# Reshaping a nanobody against a heme NO binding protein

The nanobody in this study covers the exposed edge of a β-sheet and parts of the neighbouring helices and loops on a heme NO binding protein from Flavobacteriia. The surface is largely polar, with acidic side chains and arginines set around a few hydrophobic residues. All structures and binding effects described here are computed predictions, and none is an experimental finding.

Target sequence: MKGIVFTEFLQMVEDAHDYELVDQIINDVDPESEGVYTAVGTYSHTEIVALVVAYAQRSEQEVGEVLRKFGHHLLMVFHKSYPEFFEPNPTAFDLFSSIDNYIHIEVAKLYPDAELPRFEINKKTSGEMVMTYTSERKMSDLALGLIEKTLEHYKEDANIQRDFLNEDGSLVRFTITAQ

Starting nanobody: QVQLVESGGGLVQAGDSLRLSCAASGRTDILFAMAWFRQAPGKEREFVAAIEMKGNVTYYADSVRGRFTISKDNAKNTVNLRMNSLKSEDTAIYYCAARKKGSGYYIYDPDDYDYWGQGTQVTVSS

The predicted pose of the binder on its target:
């Protein structure tokens, strides 16, 4: 897991609260990094999960709610840092279609060791998109947050149907219907 | 704290449509999601559909996908289930359920729901 994920998560917490809460979360987790992250560094995904859980506990939120909010935060970071992923895609559905076949390929060139979820496009029409999320990291709430914020960014109203295709959350289908 | 009242059940023929409503009252601001479960005679209670109270995210059992539609009216604190193309297999007592914001969620598990209605009978004759 790249250090920018950690720095942006902690930045989200600081923006919503203060640095004291950030420091408390780091102390709760006692991470191997000691809470020092560089954007280019590589750190365990279990460490980001522990930070998410610690924040959820202290803020009295569900873990899934925290991951979803983090997806909202990350979409805006991605738009600012990688406008070239958005510029060729005039709609949210176009952006979603480019995840596996363009965006993840470009990310893999920059970060060869990145473990990226898969997004298989099962159906795409002007009014409906069906895509299947696959990941051993089981972060479909983060994916949901990214989807929600993307739709908001493009000012597109949609219903999102989420189907957990297995119990461990490693296989999730999103059906997005334009309203 | 939260009370749920179902309505709209009845006897219909296969292929017909029916609309169930669930009215929520009390501390509805604490709710994460509302759902429909159903129980046929001699079977366990099974998930039908759910909707998150905030946003526009829905969930469906495979057996009802494409036939049933869950929706909400936040102004009236109601959740509706539009059931189209009804089959004899849909015959059951339908229960409205709700779950609080809080500890983990598995939307399909009845044990994760905090509040339940009394149920409304839906009977589909062939």
């Amino acid at each position: 897991m790249k250090g920018i994920v950690f720095t942006e998560f902690l930045q989200m917490v600081e923006d919503a609260h203060d640095y004291e809460l950030v420091d408390q979360i780091i102390n709760d987790v006692d991470p191997e990094s000691e809470g020092v992250y560089t954007a280019v560094g590589t750190y365990s995904h279990t460490e980001i999960v522990a930070l998410v859980v610690a924040y959820a506990q202290r803020s009295e939120q569900e873990v899934g709610e925290v991951l979803r909010k983090f997806g909202h935060h990350l979409l805006m970071v991605f738009h600012k840092s990688y406008p070239e992923f958005f510029e060729p895609n005039p709609t949210a559905f176009d952006l979603f279609s480019s995840i596996d076949n363009y965006i993840h390929i470009e990310v893999a060139k920059l970060y060869p060791d990145a473990e990226l979820p898969r997004f298989e496009i099962n159906k795409k029409t002007s009014g409906e998109m069906v895509m299947t999320y696959t990941s051993e990291r089981k972060m479909s709430d983060l994916a949901l947050g990214l989807i929600e914020k993307t739709l908001e960014h493009y000012k597109e109203d949609a219903n999102i149907q989420r189907d957990f295709l297995n119990e461990d959350g490693s296989l999730v289908r999103f059906t997005i219907t334009a309203q | 704290q939260v009370q749920l009242v179902e309505s709209g059940g009845g006897l219909v023929q296969a292929g017909d449509s029916l609309r169930l409503s669930c009215a929520a009252s009390g501390r509805t601001d604490i709710l994460f999601a509302m759902a429909w479960f159903r129980q046929a005679p001699g079977k366990e209670r099974e998930f039908v559909a759910a909707i998150e109270m905030k946003g526009n995210v829905t969930y469906y059992a495979d057996s009802v996908r494409g036939r049933f539609t869950i929706s909400k009216d936040n102004a009236k604190n109601t959740v509706n289930l539009r059931m189209n193309s009804l089959k004899s297999e849909d015959t059951a007592i339908y229960y409205c359920a709700a779950r609080k914001k809080g500890s983990g969620y598995y939307i399909y598990d009845p044990d994760d729901y905090d509040y339940w209605g009394q149920g409304t009978q839906v009977t589909v004759s062939s």

Residues are numbered sequentially along each chain, not by an antibody scheme. In the starting model, the binder's CDR2 loop lies along the sheet edge, where its N56 and T58 form backbone hydrogen bonds with target I160 and R162. Binder E52, Y59 and Y105 also converge on R162. From CDR3, Y108 meets target F164 and the backbone of G102 reaches target E62. The framework takes part too, with Y60 against target Q161 and R65 in a salt bridge with target D163.

Each mutant carries one swap and is compared with the incumbent, the best design so far, from which it is made.

## 1. K101R

K101R, in CDR3, gives a better predicted binder than the starting design. The lysine only grazes target E62, and so does the arginine. A positive charge is a reasonable neighbour for a glutamate, but both residues have one, so the contacts do not explain the gain. This mutant becomes the incumbent.

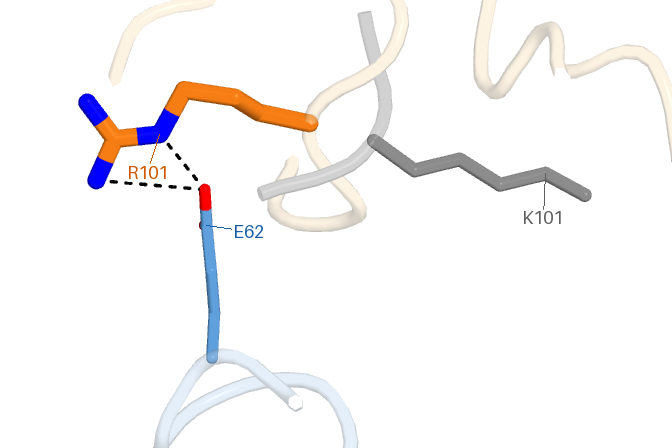
K101R beside target E62, with the old side chain in gray, the new one in orange and the target residue in blue. Dashes in these pictures mark polar contacts in a single prediction; the discussion ignores those that don't recur across predictions.

## 2. Y105L

With Y105L in CDR3, the nanobody is a far poorer predicted binder. In the incumbent, this tyrosine rests against target F164 and hydrogen-bonds to the backbone of target E167. With leucine, no reliable binding pose emerges. Leucine is shorter and has no polar tip, so the missing reach and hydrogen bond are plausible causes. The swap is dropped.

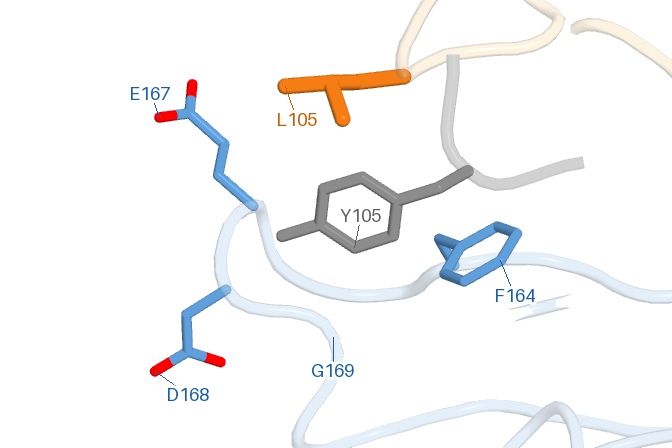
Y105L laid onto the incumbent's pose, with target F164, E167, D168 and G169.

## 3. Y59V

The CDR2 swap Y59V makes a much poorer predicted binder. Binder Y59 both lies against target R162 and hydrogen-bonds to it, whereas the valine mutant cannot be placed on the target with confidence. An aromatic ring offers a broad surface to an arginine, and a short, branched side chain probably cannot stand in for it. The incumbent is unchanged.

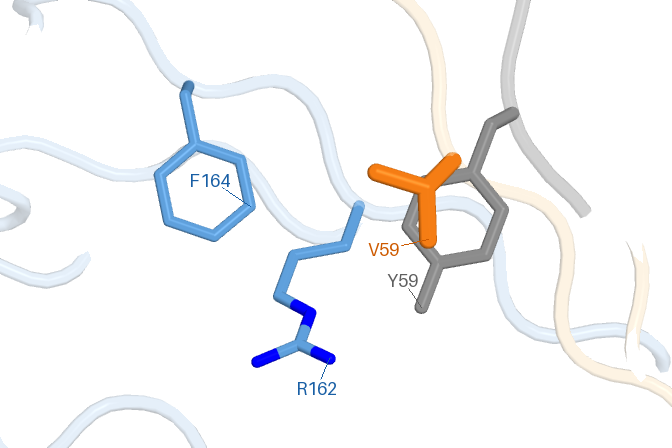
Y59V with target R162 and F164.

## 4. S103L

The S103L mutant, altered in CDR3, is a far poorer predicted binder and is set aside. The backbone of binder S103 hydrogen-bonds to target E62, while the leucine leans on target Q61 instead. Elsewhere, binder R99 gains a salt bridge with E62, and binder N56 loses a hydrogen bond to target N159. The bulkier residue seems to rearrange the interface in a way that its new contacts do not repay.

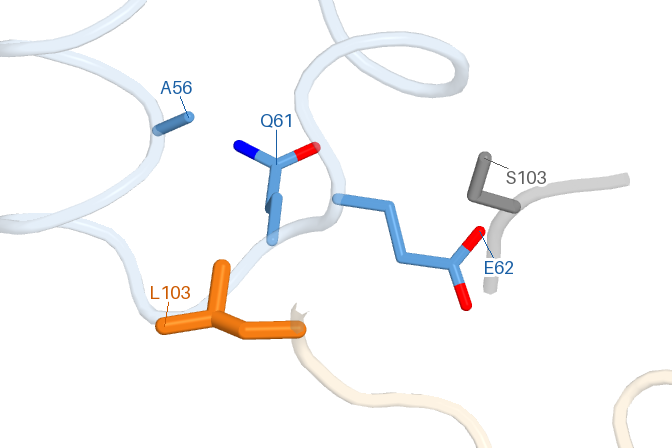
S103L near target A56, Q61 and E62, with the old binder laid onto the new pose.

## 5. G102Y

G102Y yields a better predicted binder. In the incumbent, this CDR3 glycine hardly reaches target E62 and E65. The tyrosine spreads across target E62, G64, E65, R68 and D141, and it hydrogen-bonds to D141. Binder Y105 also settles against target E167, although binder N56 loses contacts with target A158 and N159.

The ring probably covers surface that glycine leaves unused, while its hydroxyl suits the acidic D141. The incumbent is now K101R/G102Y.

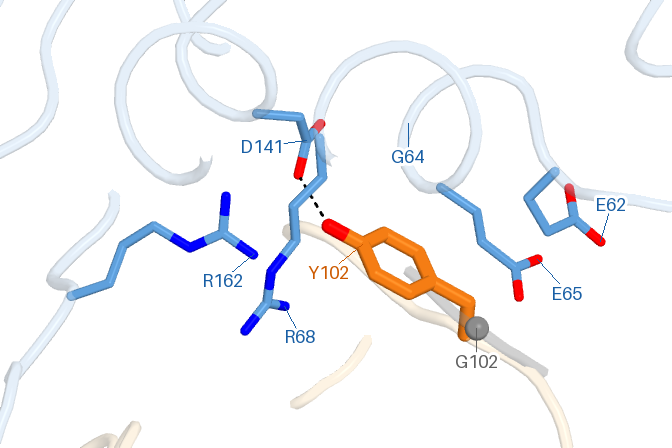
G102Y among target E62, G64, E65, R68, D141 and R162.

## 6. Y102F

Removing the hydroxyl with Y102F leaves a poorer predicted binder. Phenylalanine still lies against target E62, G64 and E65, but it loses the hydrogen bond to D141 and the packing against R68 and D141. Because the two side chains differ only by that hydroxyl, the comparison suggests that the polar tip helps seat the ring across the whole patch. Y102 stays.

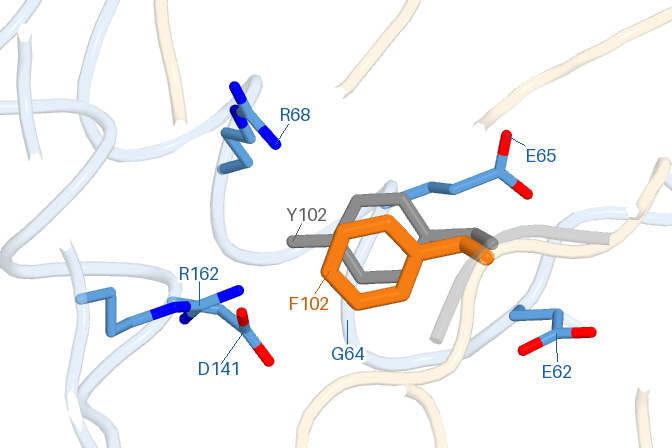
Y102F with target E62, G64, E65, R68, D141 and R162.

## 7. Y59W

Y59W produces a far poorer predicted binder. The tryptophan meets target F164 in place of the tyrosine's partner, R162, and the nanobody shifts on the target. Binder T58 loses its hydrogen bond to target N159, binder R101 loses the salt bridge it now makes with target E62, and binder Y105 comes away from F164. An aromatic ring alone is apparently not enough, and this larger one disturbs both loops. The incumbent stands.

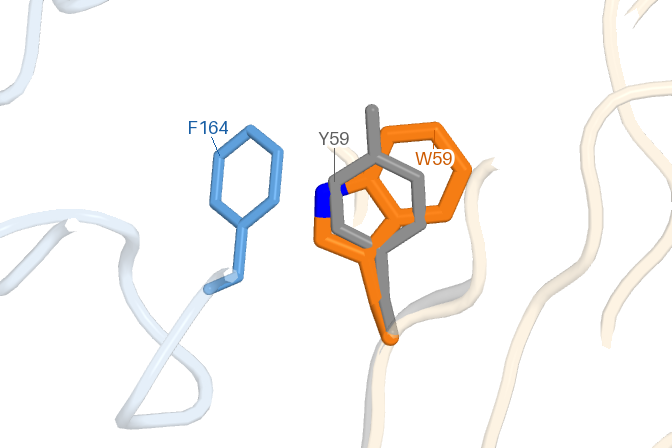
Y59W beside target F164, with the old binder laid onto the new pose.

## 8. Y102W

The Y102W mutant is a poorer predicted binder than the incumbent. Tryptophan keeps the hydrogen bond and packing with target D141 but gives up target E62, G64, E65 and R68. New contacts appear elsewhere without making up the difference: binder E52 and D62 form salt bridges with target R162 and R173, respectively, and binder Y59 touches target F164.

Phenylalanine and tryptophan thus each reproduce a different part of what tyrosine does. The position seems to need both parts, and Y102 is retained.

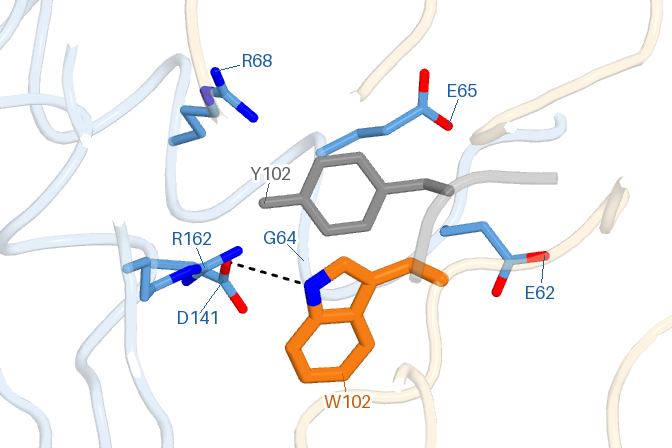
Y102W among target E62, G64, E65, R68, D141 and R162.

## 9. G104I

A poorer predicted binder results from G104I in CDR3. The glycine only skims target R162 and F164, while isoleucine presses against both and against D141. Binder N56 regains its contacts with target A158 and N159, but binder Y105 loses its packing with target E167.

Added contact is not always helpful. One possible cost here is that a nonpolar side chain covers charged groups without offering them hydrogen bonds. The glycine is kept.

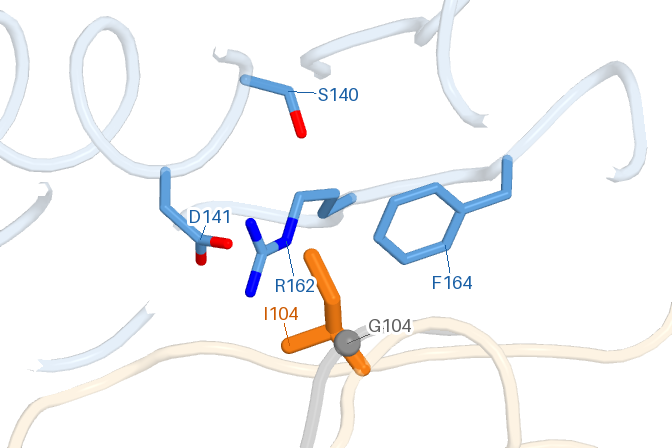
G104I with target S140, D141, R162 and F164.

## 10. E52R

Reversing a CDR2 charge with E52R gives a far poorer predicted binder. In the incumbent, E52 forms a salt bridge with target R68, and the mutant has no dependable pose. The swap removes an attraction and would put a positive charge near target R68 and R162, so repulsion is a likely contributor. It is not carried forward.

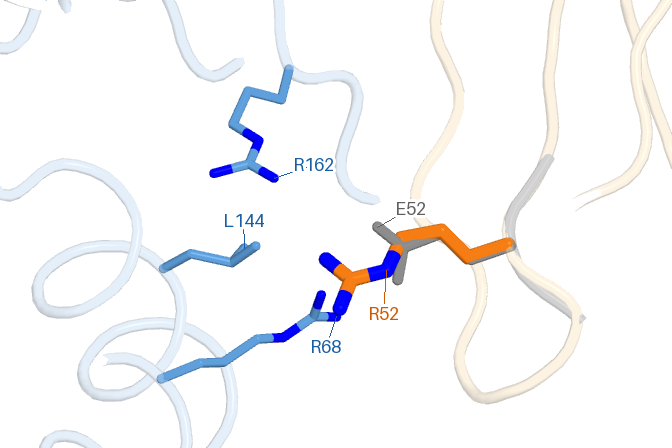
E52R laid onto the incumbent's pose, with target R68, L144 and R162.

## 11. Y105K

Y105K makes the nanobody a better predicted binder. The incumbent's tyrosine lies against target F164 and E167. Lysine keeps the F164 contact and hydrogen-bonds to the backbone of E167, while binder N56 recovers a hydrogen bond and packing with target N159.

Lysine's hydrocarbon stem can lie along a ring while its amine reaches a backbone carbonyl. Set beside the leucine result, this suggests that length and a hydrogen-bond donor matter more here than aromaticity. The incumbent becomes K101R/G102Y/Y105K.

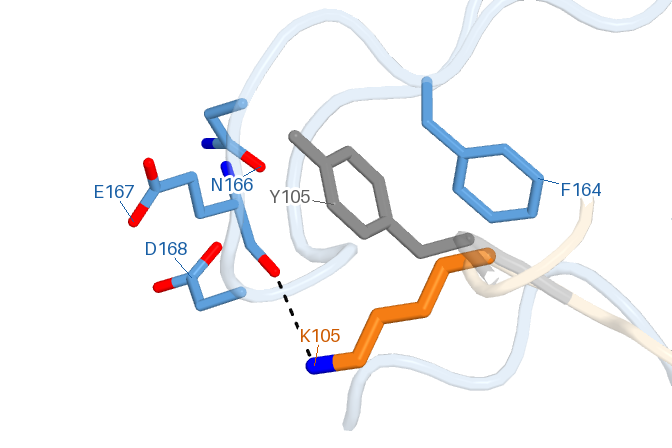
Y105K with target F164, N166, E167 and D168.

## 12. Y59G

Stripped of a side chain by Y59G, the nanobody is a much poorer predicted binder. The hydrogen bond and packing with target R162 disappear, leaving only a faint contact with target Q161. Nearby, binder N56 loses a hydrogen bond and packing with target N159. The tyrosine may therefore steady CDR2 as well as hold R162, and it remains in place.

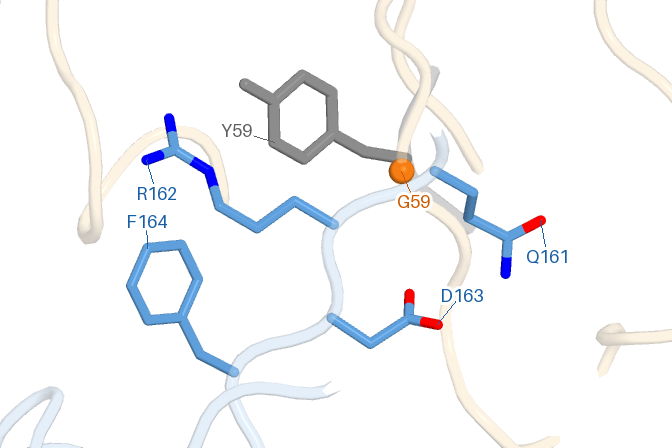
Y59G alongside target Q161, R162, D163 and F164.

## 13. Y108D

The CDR3 mutant Y108D is a far poorer predicted binder. Binder Y108 grips target F164 by lying against it and hydrogen-bonding to its backbone. With aspartate, the model finds no convincing placement. Aspartate is probably too short to do the same work, and its charge may be unwelcome near target D163. The swap is discarded.

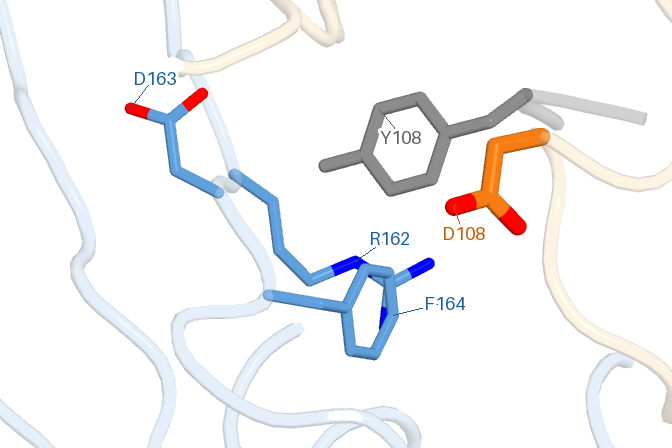
Y108D with target R162, D163 and F164.

## 14. Y59R

Y59R leads to a far poorer predicted binder, so the incumbent holds. The tyrosine's hydrogen bond and packing with target R162 give way to a complex too uncertain to read contacts from. Arginine is long and can form hydrogen bonds, but it lacks the aromatic ring and would bring a like charge up to R162.

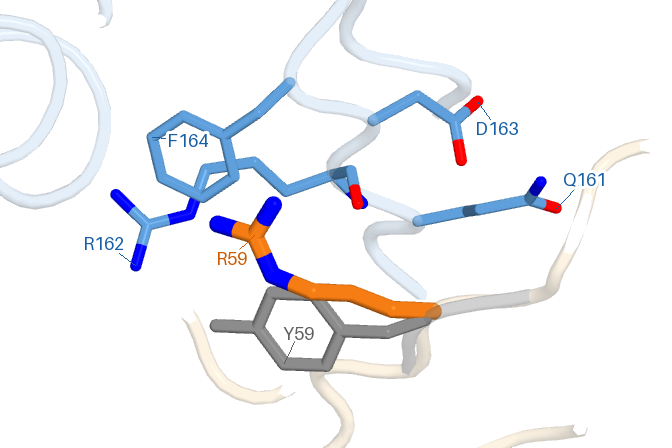
Y59R laid onto the incumbent's pose, with target Q161, R162, D163 and F164.

## 15. Y108W

Enlarging the ring with Y108W gives a poorer predicted binder. Tryptophan keeps neither the packing against target F164 nor the hydrogen bond to its backbone, and it finds no lasting partner of its own. Binder Y59 picks up a contact with F164, which does not make good the loss. The indole's shape and donor position presumably fit less well, and Y108 stays.

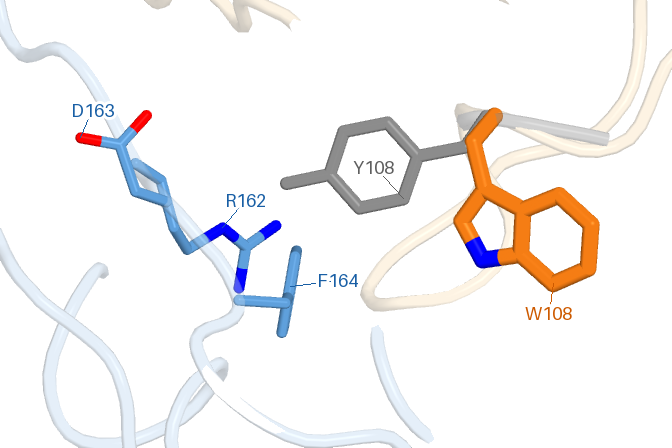
Y108W near target R162, D163 and F164.

## 16. Y108I

With Y108I, the design is a much poorer predicted binder. Like tryptophan, isoleucine loses the tyrosine's hold on target F164 and makes no consistent contact, while binder Y59 again meets F164. Hydrophobicity alone seems insufficient here, though the contacts do not show why isoleucine costs more than tryptophan. The incumbent is kept.

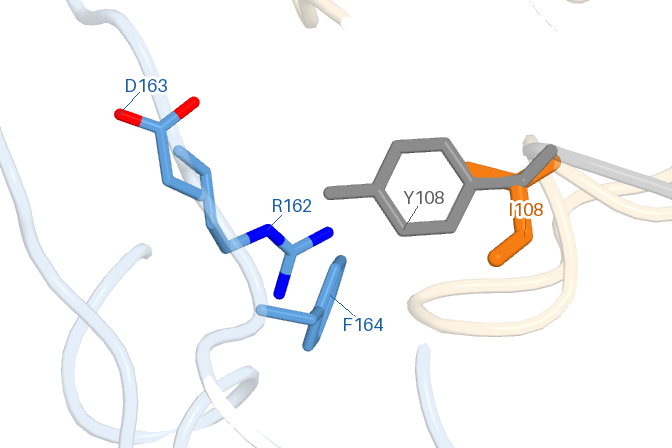
Y108I with target R162, D163 and F164.

## 17. Y59I

The Y59I mutant is a far poorer predicted binder and is dropped. As with valine, no trustworthy pose remains once the tyrosine's contacts with target R162 are gone. Isoleucine is a little larger than valine, but it still offers neither the flat ring nor the hydroxyl that this arginine appears to favor.

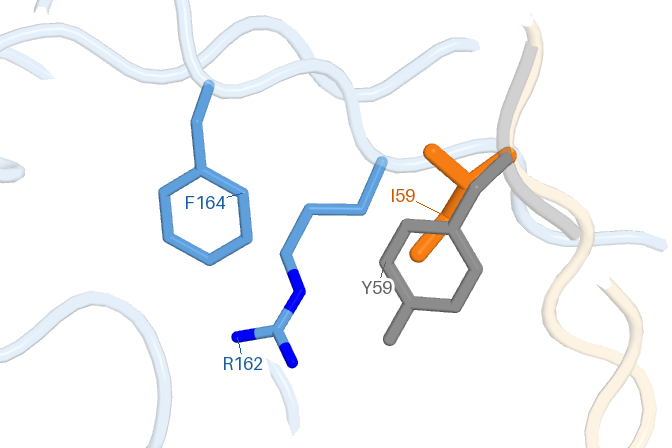
Y59I laid onto the incumbent's pose, with target R162 and F164.

## 18. Y108R

Y108R results in a poorer predicted binder. Arginine merely brushes target F164, without the tyrosine's hydrogen bond to the backbone, and binder N56 loses a hydrogen bond to target N159. A long, basic residue replaces tyrosine well at binder position 105, but the lesson does not transfer, perhaps because position 108 needs a rigid ring to aim its donor. The incumbent is unchanged.

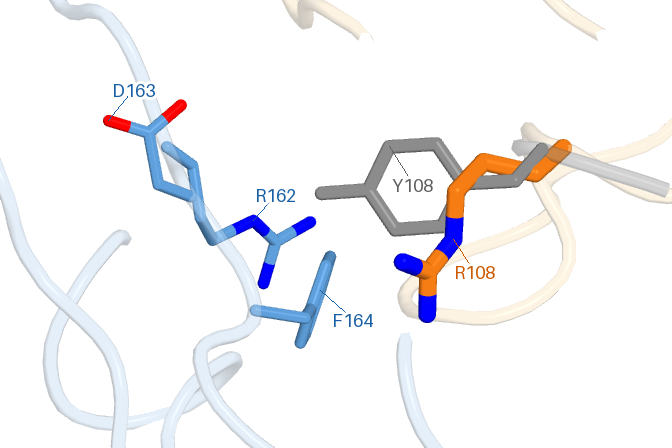
Y108R beside target R162, D163 and F164.

## The resulting design

The best design overall is K101R/G102Y/Y105K. It is a far better predicted binder than the starting nanobody, and its interface is modelled with confidence.

Final nanobody: QVQLVESGGGLVQAGDSLRLSCAASGRTDILFAMAWFRQAPGKEREFVAAIEMKGNVTYYADSVRGRFTISKDNAKNTVNLRMNSLKSEDTAIYYCAARKRYSGKYIYDPDDYDYWGQGTQVTVSS

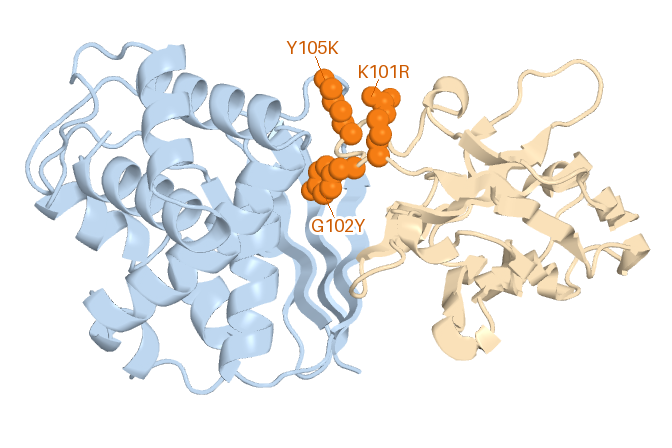
The whole final complex, with the target in pale blue, the binder in pale orange and the side chains that differ from the start as orange spheres.

## What this target wants from a binder

The predictions favor a binder that pairs with the target's sheet edge through N56 and T58 and supports that pairing with well-matched side chains. Binder position 52 is best left acidic, facing target R68. Positions 59 and 108 favor tyrosine, which both packs and hydrogen-bonds, against target R162 and F164 respectively. Every replacement tried at those two positions lowers predicted binding, and at 59 the drop is always large.

The modelled gains lie in CDR3. Tyrosine at 102 covers the target surface from E62 to R68 and reaches D141, and lysine at 105 runs past target F164 to the backbone of E167. Arginine is preferred to lysine at 101, where it forms a salt bridge with target E62 in the final model.

The predictions argue against a positive charge at binder position 52, leucine at 103 or 105, isoleucine at 104, and tryptophan in place of Y59, Y102 or Y108. On this polar surface, they favor side chains that fit closely and also bring a polar tip to a suitable partner.